Editing a nanobody against PqqD

The target is coenzyme PQQ synthesis protein D (PqqD) from Desulfitobacteriaceae: MSSKSERIGLDSCVGRPKELPTAEVGGEVVMMSLDKGKYFALDSVGSRIWELMEKPQTVKEIIQCLLEEYEVDEQTCRNNVLEFLNKLDEEGLMELIEDR

The starting nanobody, our first baseline, is: QVQLQESGGGLVQAGGSLRLSCAASGHTVIINAMGWFRQAPGKEREFVGAIRLIFNLTSYADSVKDRFTISRDNAKNTVYLEMNNLKPEDTAVYYCAAGAGGSDDYRRRERYDYWGQGTQVTVSS

Predicted starting complex, target first:
Amino acid sequence: MSSKSERIGLDSCVGRPKELPTAEVGGEVVMMSLDKGKYFALDSVGSRIWELMEKPQTVKEIIQCLLEEYEVDEQTCRNNVLEFLNKLDEEGLMELIEDR
Amino acid sequence: QVQLQESGGGLVQAGGSLRLSCAASGHTVIINAMGWFRQAPGKEREFVGAIRLIFNLTSYADSVKDRFTISRDNAKNTVYLEMNNLKPEDTAVYYCAAGAGGSDDYRRRERYDYWGQGTQVTVSS
Repeated sequence: MSSKSERIGLDSCVGRPKELPTAEVGGEVVMMSLDKGKYFALDSVGSRIWELMEKPQTVKEIIQCLLEEYEVDEQTCRNNVLEFLNKLDEEGLMELIEDR
Repeated sequence: QVQLQESGGGLVQAGGSLRLSCAASGHTVIINAMGWFRQAPGKEREFVGAIRLIFNLTSYADSVKDRFTISRDNAKNTVYLEMNNLKPEDTAVYYCAAGAGGSDDYRRRERYDYWGQGTQVTVSS
């Protein structure tokens, strides 16, 4: 599926949904979407993004942090973080914060 | 849930190259990593390489390092294994796998929840 990210861009502010059931197993996050009846697990990189979302942040700010922490080029980081966030959004695992 | 289909296998002479493809479809889960494994007759399935999807972070078995490259095409939900300088010992059925679990232990086959049917690669000497 191509571009369904009109909703989420670099200046979008993103955060964790309220009252999302989560658990941490061995430093990795597991989340449950109650309305979809599914479990979602994140590896260490995905868990780091989840950690950065503890307080609302723009996608650009998240990418900035990740570029300092990982050996990844800016275009790959930007594209793949947006892809990941769009997937979280589709599954109800993140919120757009409209007004900072 | 996730369906994986490998393609690109075949017969090639030693020193040659092949590119395998793995197309993913039917997904309603977050996939954290894609891996390539291979199994020669009479042997156990062994790790070849993996790509962690968030940053395209790749890792390879020592036996294929510097000869094999994993890449992906996000738009097509497809992962590739480019195999160069092939040797007879690379002869095997190659499997694509996808992991929805949260473990970073991407070298273990138990990390992966979905598997393709495999594609045969035969390297003649």

The site on PqqD is mostly helical, with hydrophobic residues such as Val45, Ile49, Leu66 and Phe84 alongside polar Ser44, Asn80, Glu83 and Lys87. Strands supply Glu28 and the stretch from Phe40 to Leu42, and loops add Asp43, Tyr70 and Val72. Numbering runs sequentially along each chain, with no antibody scheme. All the structures and binding effects here come from computation, not measurement.

The first candidate, F55H with G102T, is predicted to be a far worse binder than the baseline. In CDR2, the binder's Phe55 lies against target Val45, Leu66, Tyr70, Val72 and Cys77, while its Gly102 in CDR3 only grazes the target. The variant has no reliable pose, so its contacts cannot be read, but histidine is probably too polar for that hydrophobic patch.

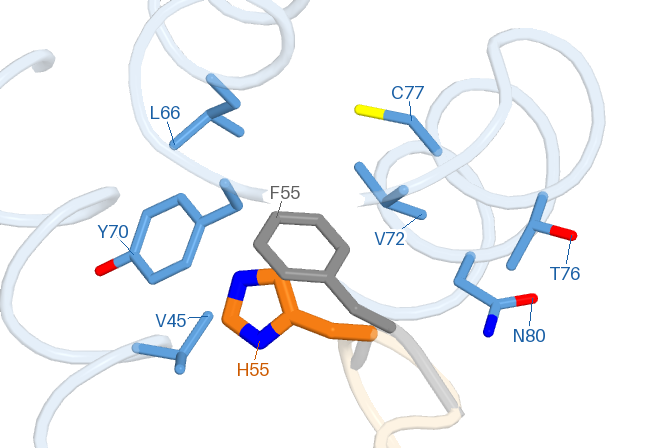
F55H laid onto the baseline pose near target Val45, Leu66 and Tyr70, with the old side chain gray, the new one orange and target residues blue. The close-ups each come from a single predicted structure, whose polar contacts are dashed; the discussion ignores those that don't recur across predictions.

D104Y with R111T, checked in silico, looks like a large downgrade. The binder's Asp104 hydrogen-bonds to target Ser44, including its backbone, despite sitting near acidic Glu28 and Asp43. Its Arg111 only brushes target Asp43. No convincing pose emerges, perhaps because tyrosine cannot reproduce the short aspartate's bonds.

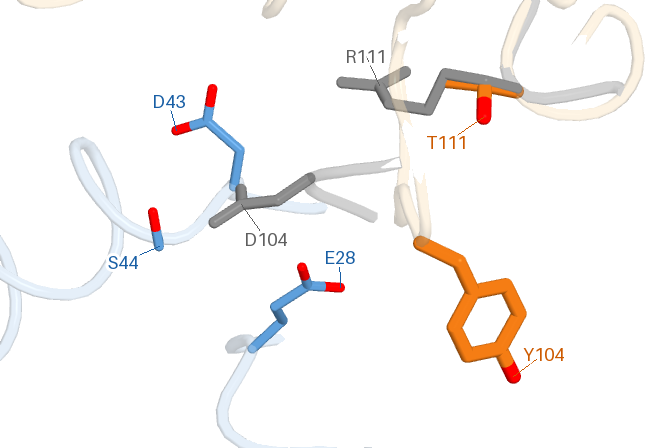
D104Y and R111T laid onto the baseline pose, with target Glu28, Asp43 and Ser44.

When I54H and G102N are modeled, the complex is greatly destabilized. The binder's Ile54 rests on target Val45, Ile49 and Phe84, and its backbone bonds to Asn80. The variant's placement is uncertain. Burying a polar ring there could be costly, though the lost glycine may matter too.

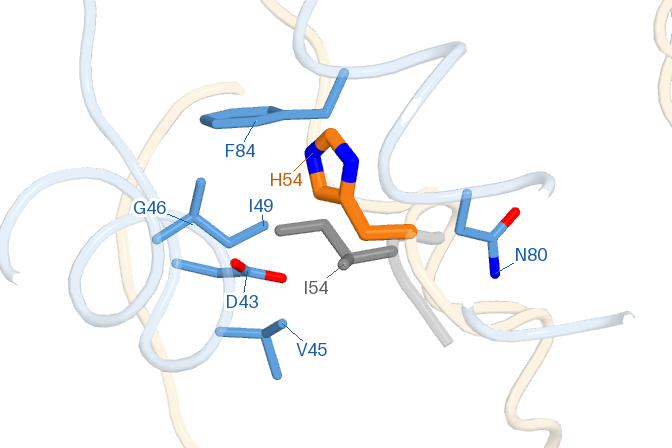
I54H with target Val45, Ile49, Asn80 and Phe84.

Should G101R and D104R be adopted, the target is expected to be held more weakly. The binder's Gly101 hardly reaches target Ala41. Arginine at 104 might seem suited to the nearby acids, but no dependable pose results. Losing the aspartate's bonds to target Ser44 may outweigh any charge benefit.

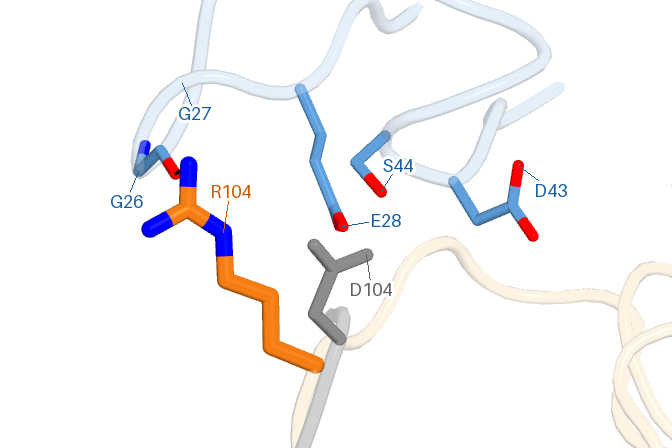
D104R with target Glu28, Asp43 and Ser44.

The L53I, G102I candidate is predicted to bind far worse than the baseline, and has no settled pose. The binder's Leu53 bonds to target Asn80 through its backbone, which isoleucine could in principle preserve. Gly102 skims target Glu28 and residues Ala41 to Ser44, so a side chain there may crowd the interface or bend CDR3.

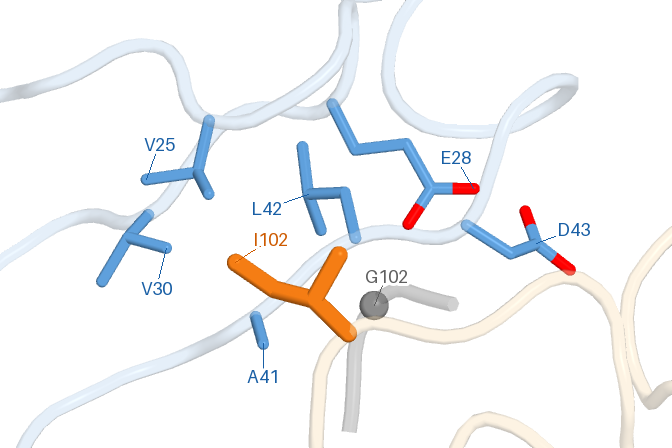
G102I with target Glu28, Ala41, Leu42 and Asp43.

I30L with I54T looks, by computation, like a major step down. The binder's Ile30 in CDR1 leans on target Phe40 and Lys87. The variant cannot be placed with confidence. Leucine changes the shape of that contact, while threonine at 54 offers less hydrophobic surface to target Val45, Ile49 and Phe84, and either could be responsible.

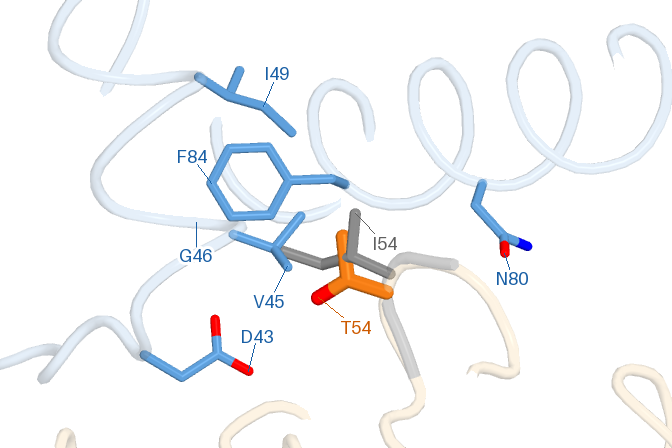
I54T with target Val45, Ile49 and Phe84.

Modeling L53H with A100W leaves the complex much less stable, with no clear pose. The binder's Leu53 contributes a backbone bond and its Ala100 scarcely meets target Ala41, so the contacts do not explain the loss. The rings may disturb the loops themselves.

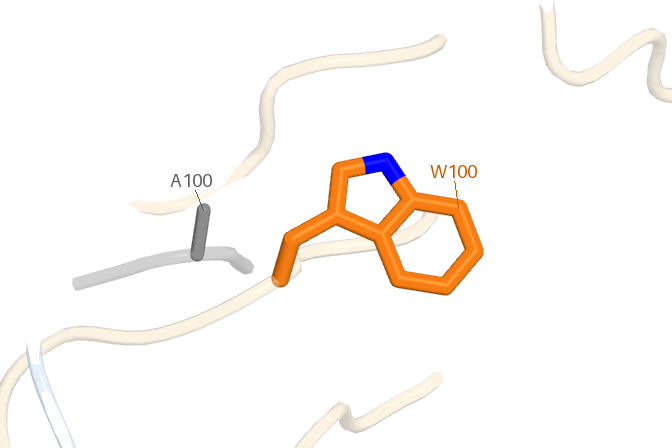
A100W, with no target residue close enough to be drawn.

With L53D and I54L, the predicted hold on the target is far weaker, and the pose is unreliable. Leucine keeps binder position 54 hydrophobic, whereas aspartate puts a charge where the CDR2 backbone meets target Asn80. The charge seems the likelier trouble, though this pair cannot separate the two.

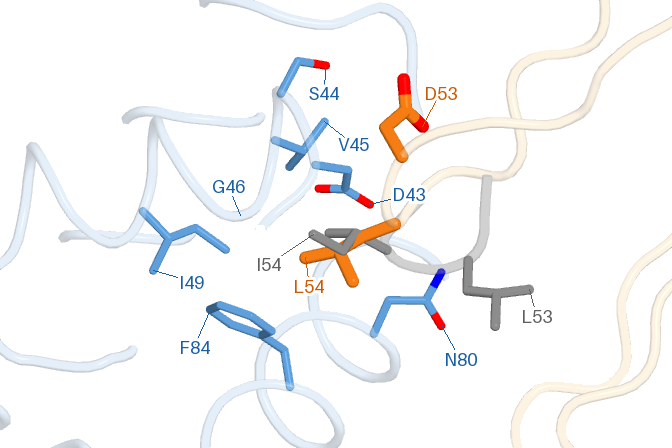
I54L and L53D with target Val45, Ile49, Asn80 and Phe84.

T28Y with V29E gives a worse predicted binder than the baseline. The binder's Thr28 makes a backbone bond to target Lys38, and its Val29 lightly touches Phe40 and Lys87. No trustworthy pose remains. A bulky ring and a new charge may fit poorly at this rim, which also holds the target's Glu91.

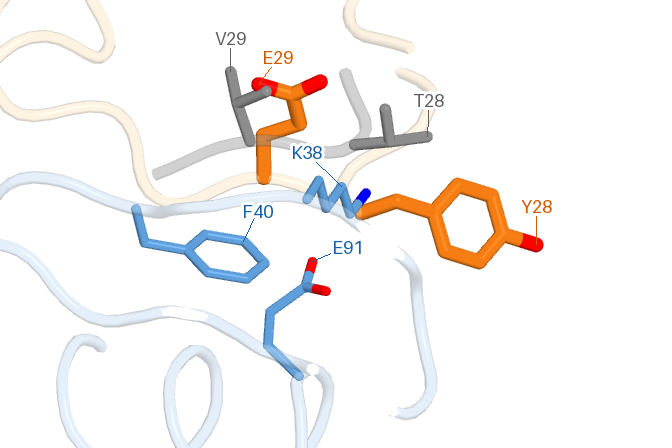
T28Y and V29E with target Lys38, Phe40 and Glu91.

In silico, N32Y with G102D looks like a steep downgrade and yields no firm pose. The binder's Asn32 hydrogen-bonds to the backbone of target Ala41 and nestles against Leu42 and Asp43. Tyrosine is probably too large for that job, and aspartate at 102 brings another negative charge toward the target's acids.

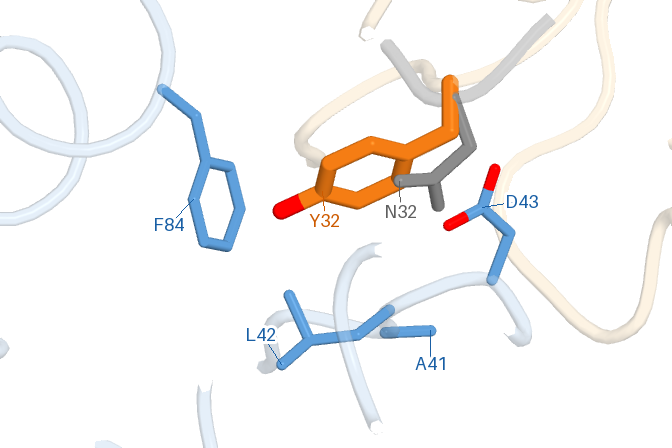
N32Y with target Ala41, Leu42 and Asp43.

When R52Y and S103N are modeled, the complex is strongly destabilized and its arrangement uncertain. The binder's Arg52 forms a salt bridge with target Asp43 and a hydrogen bond with Ser44, while its Ser103 makes a backbone bond to Glu28. Neutral tyrosine cannot form a salt bridge, which plausibly explains much of the loss.

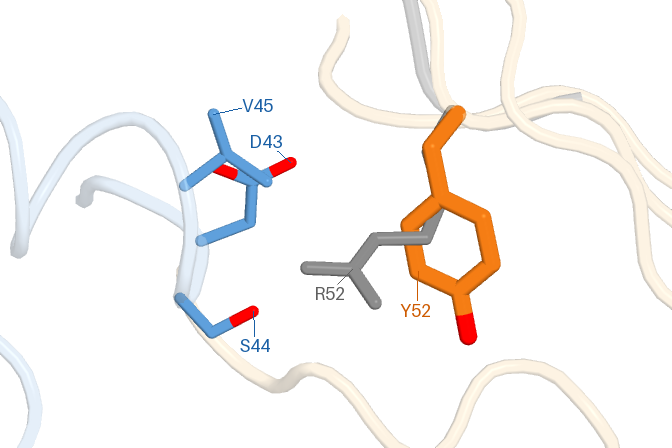
R52Y with target Asp43, Ser44 and Val45.

Adopting N32K and F55D is expected to loosen the grip greatly. Lysine lacks the amide with which the binder's Asn32 meets the target backbone, and aspartate puts a charge in the hydrophobic patch that Phe55 fills. Either could account for the absence of a credible pose.

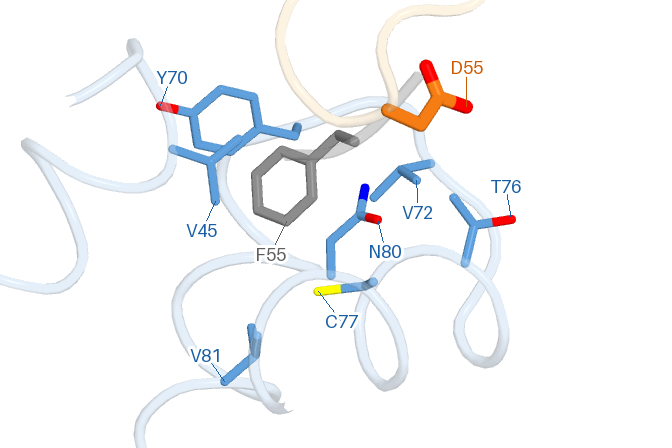
F55D with target Val45, Tyr70, Val72 and Cys77.

The V29G, G99L candidate is predicted to be a better binder than the baseline. The binder's Gly29 only skims target Lys87 and Glu91, and position 99 has no lasting target contact before or after. The binder's Thr28, however, gains a hydrogen bond to target Lys87. Glycine may let CDR1 settle differently, or leucine may support CDR3. Both edits enter the baseline.

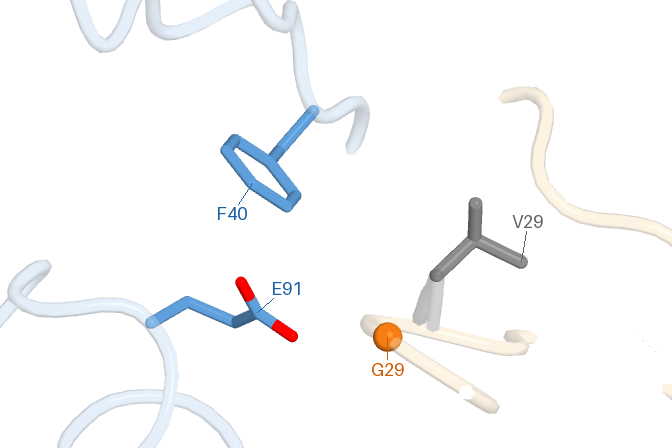
V29G with target Phe40 and Glu91.

I30W with N32K, checked computationally, looks like a large downgrade, without a dependable pose. In this baseline the binder's Ile30 fits against target Phe40, Leu42 and Leu88. Tryptophan may overfill that space, while lysine again removes the amide that bonds to target Ala41.

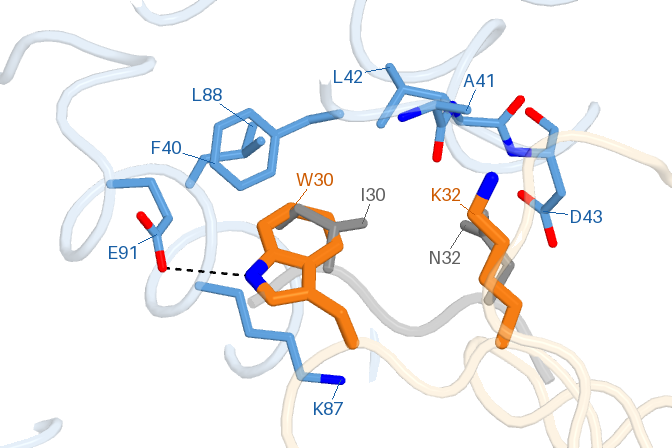
I30W and N32K with target Phe40, Ala41, Leu42 and Leu88.

When I54L and R111N are modeled, the complex is greatly stabilized. The binder's Leu54 keeps the contacts with target Val45, Ile49 and Phe84, and now lies against Asn80. The backbone bond to Asn80 passes from binder residues 53 and 54 to Phe55, which also presses on that residue. The binder's Arg52 loses its bond to target Ser44, and its Asn56 eases off Thr76.

Position 111 has no persistent target contact in either design, so a reseated CDR2 is the likelier explanation, though neither edit is tested alone. The earlier loss with I54L probably owed more to its partner, L53D. I54L and R111N both join the baseline.

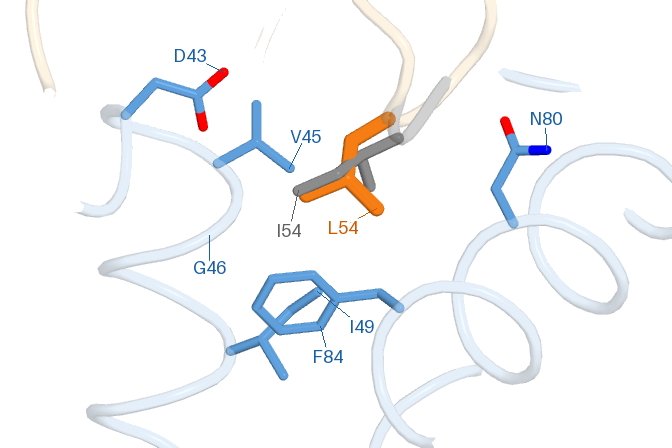
I54L with target Val45, Ile49, Asn80 and Phe84.

Should N56G and L57T be adopted, the target is predicted to be held more tightly. The binder's Asn56 by now only brushes target Thr76 and Asn80, and glycine keeps just a light touch on Asn80. Position 57 makes no steady contact either way. The binder's Arg52 regains its bond to target Ser44, perhaps because glycine eases the CDR2 turn. Both edits are carried forward.

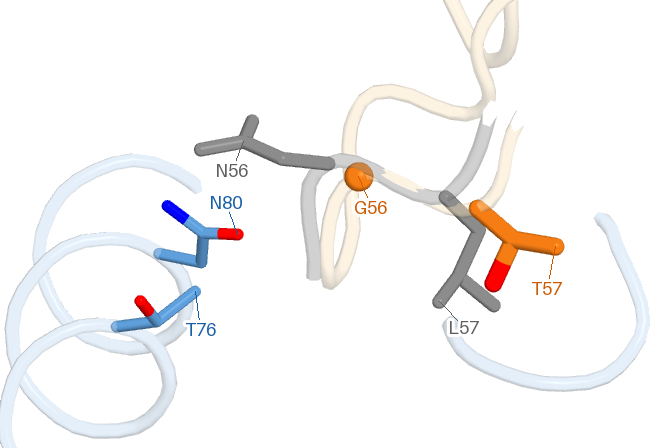
N56G and L57T with target Thr76 and Asn80.

F55L with G102K makes a far worse predicted binder than the baseline. The binder's Leu55 still reaches target Val45, Tyr70 and Val72, but gives up Leu66, Cys77, Asn80 and Val81. The backbone bonding to Asn80 returns to binder residues 53 and 54, and Lys102 rests on target Val25. Leucine probably underfills the patch, although the lost glycine may share the blame. The baseline stands.

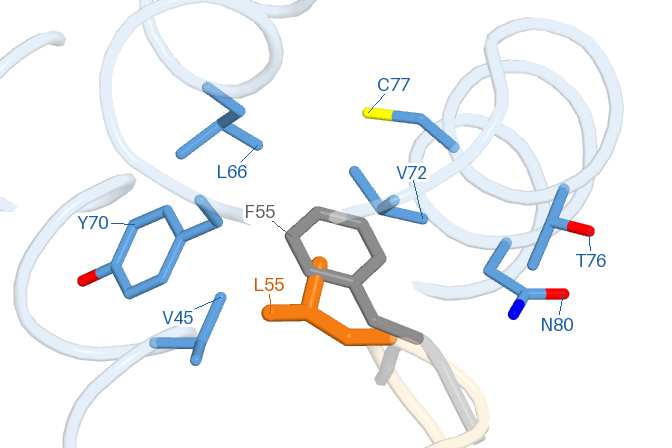
F55L with target Val45, Leu66, Tyr70 and Cys77.

The best design carries V29G, I54L, N56G, L57T, G99L and R111N, and is predicted to bind far better than the start, with a confidently modeled interface: QVQLQESGGGLVQAGGSLRLSCAASGHTGIINAMGWFRQAPGKEREFVGAIRLLFGTTSYADSVKDRFTISRDNAKNTVYLEMNNLKPEDTAVYYCAALAGGSDDYRRRENYDYWGQGTQVTVSS

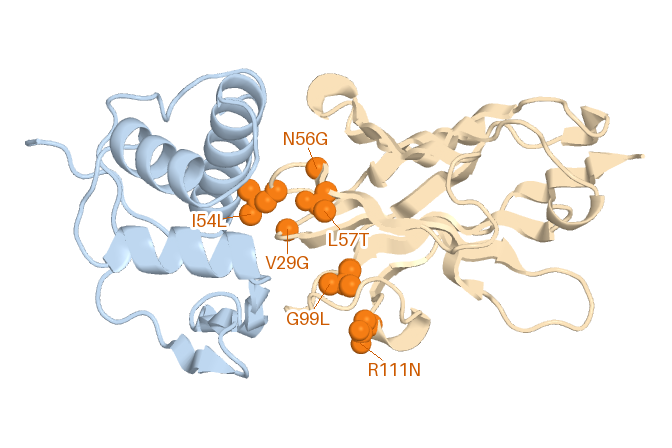
The whole final complex, with the target pale blue, the binder pale orange and side chains that differ from the start as orange spheres.

Against PqqD, the predictions favor a hydrophobic CDR2 tip: leucine at binder position 54 against target Val45, Ile49 and Phe84, and phenylalanine at 55 filling the patch around Leu66, Tyr70 and Cys77, its backbone bonded to Asn80. The binder's Ile30 adds a medium-sized hydrophobic contact with target Phe40, Lys87 and Leu88.

Around that core they favor well-placed polar groups. The binder's Asn32 bonds to the backbone of target Ala41, Asp104 to Ser44 and Tyr106 to Asp43, while its Arg52 and framework Arg72 form salt bridges with target Asp43 and Glu83, respectively. Glycine appears to suit binder positions 29, 56 and 102.

The predictions argue against polar residues at 54 or 55, a smaller side chain at 55, bulk at 30 or 32, and replacing the binder's Arg52, Leu53, Gly102 or Asp104. Since every edit came with a partner, these preferences remain inferences.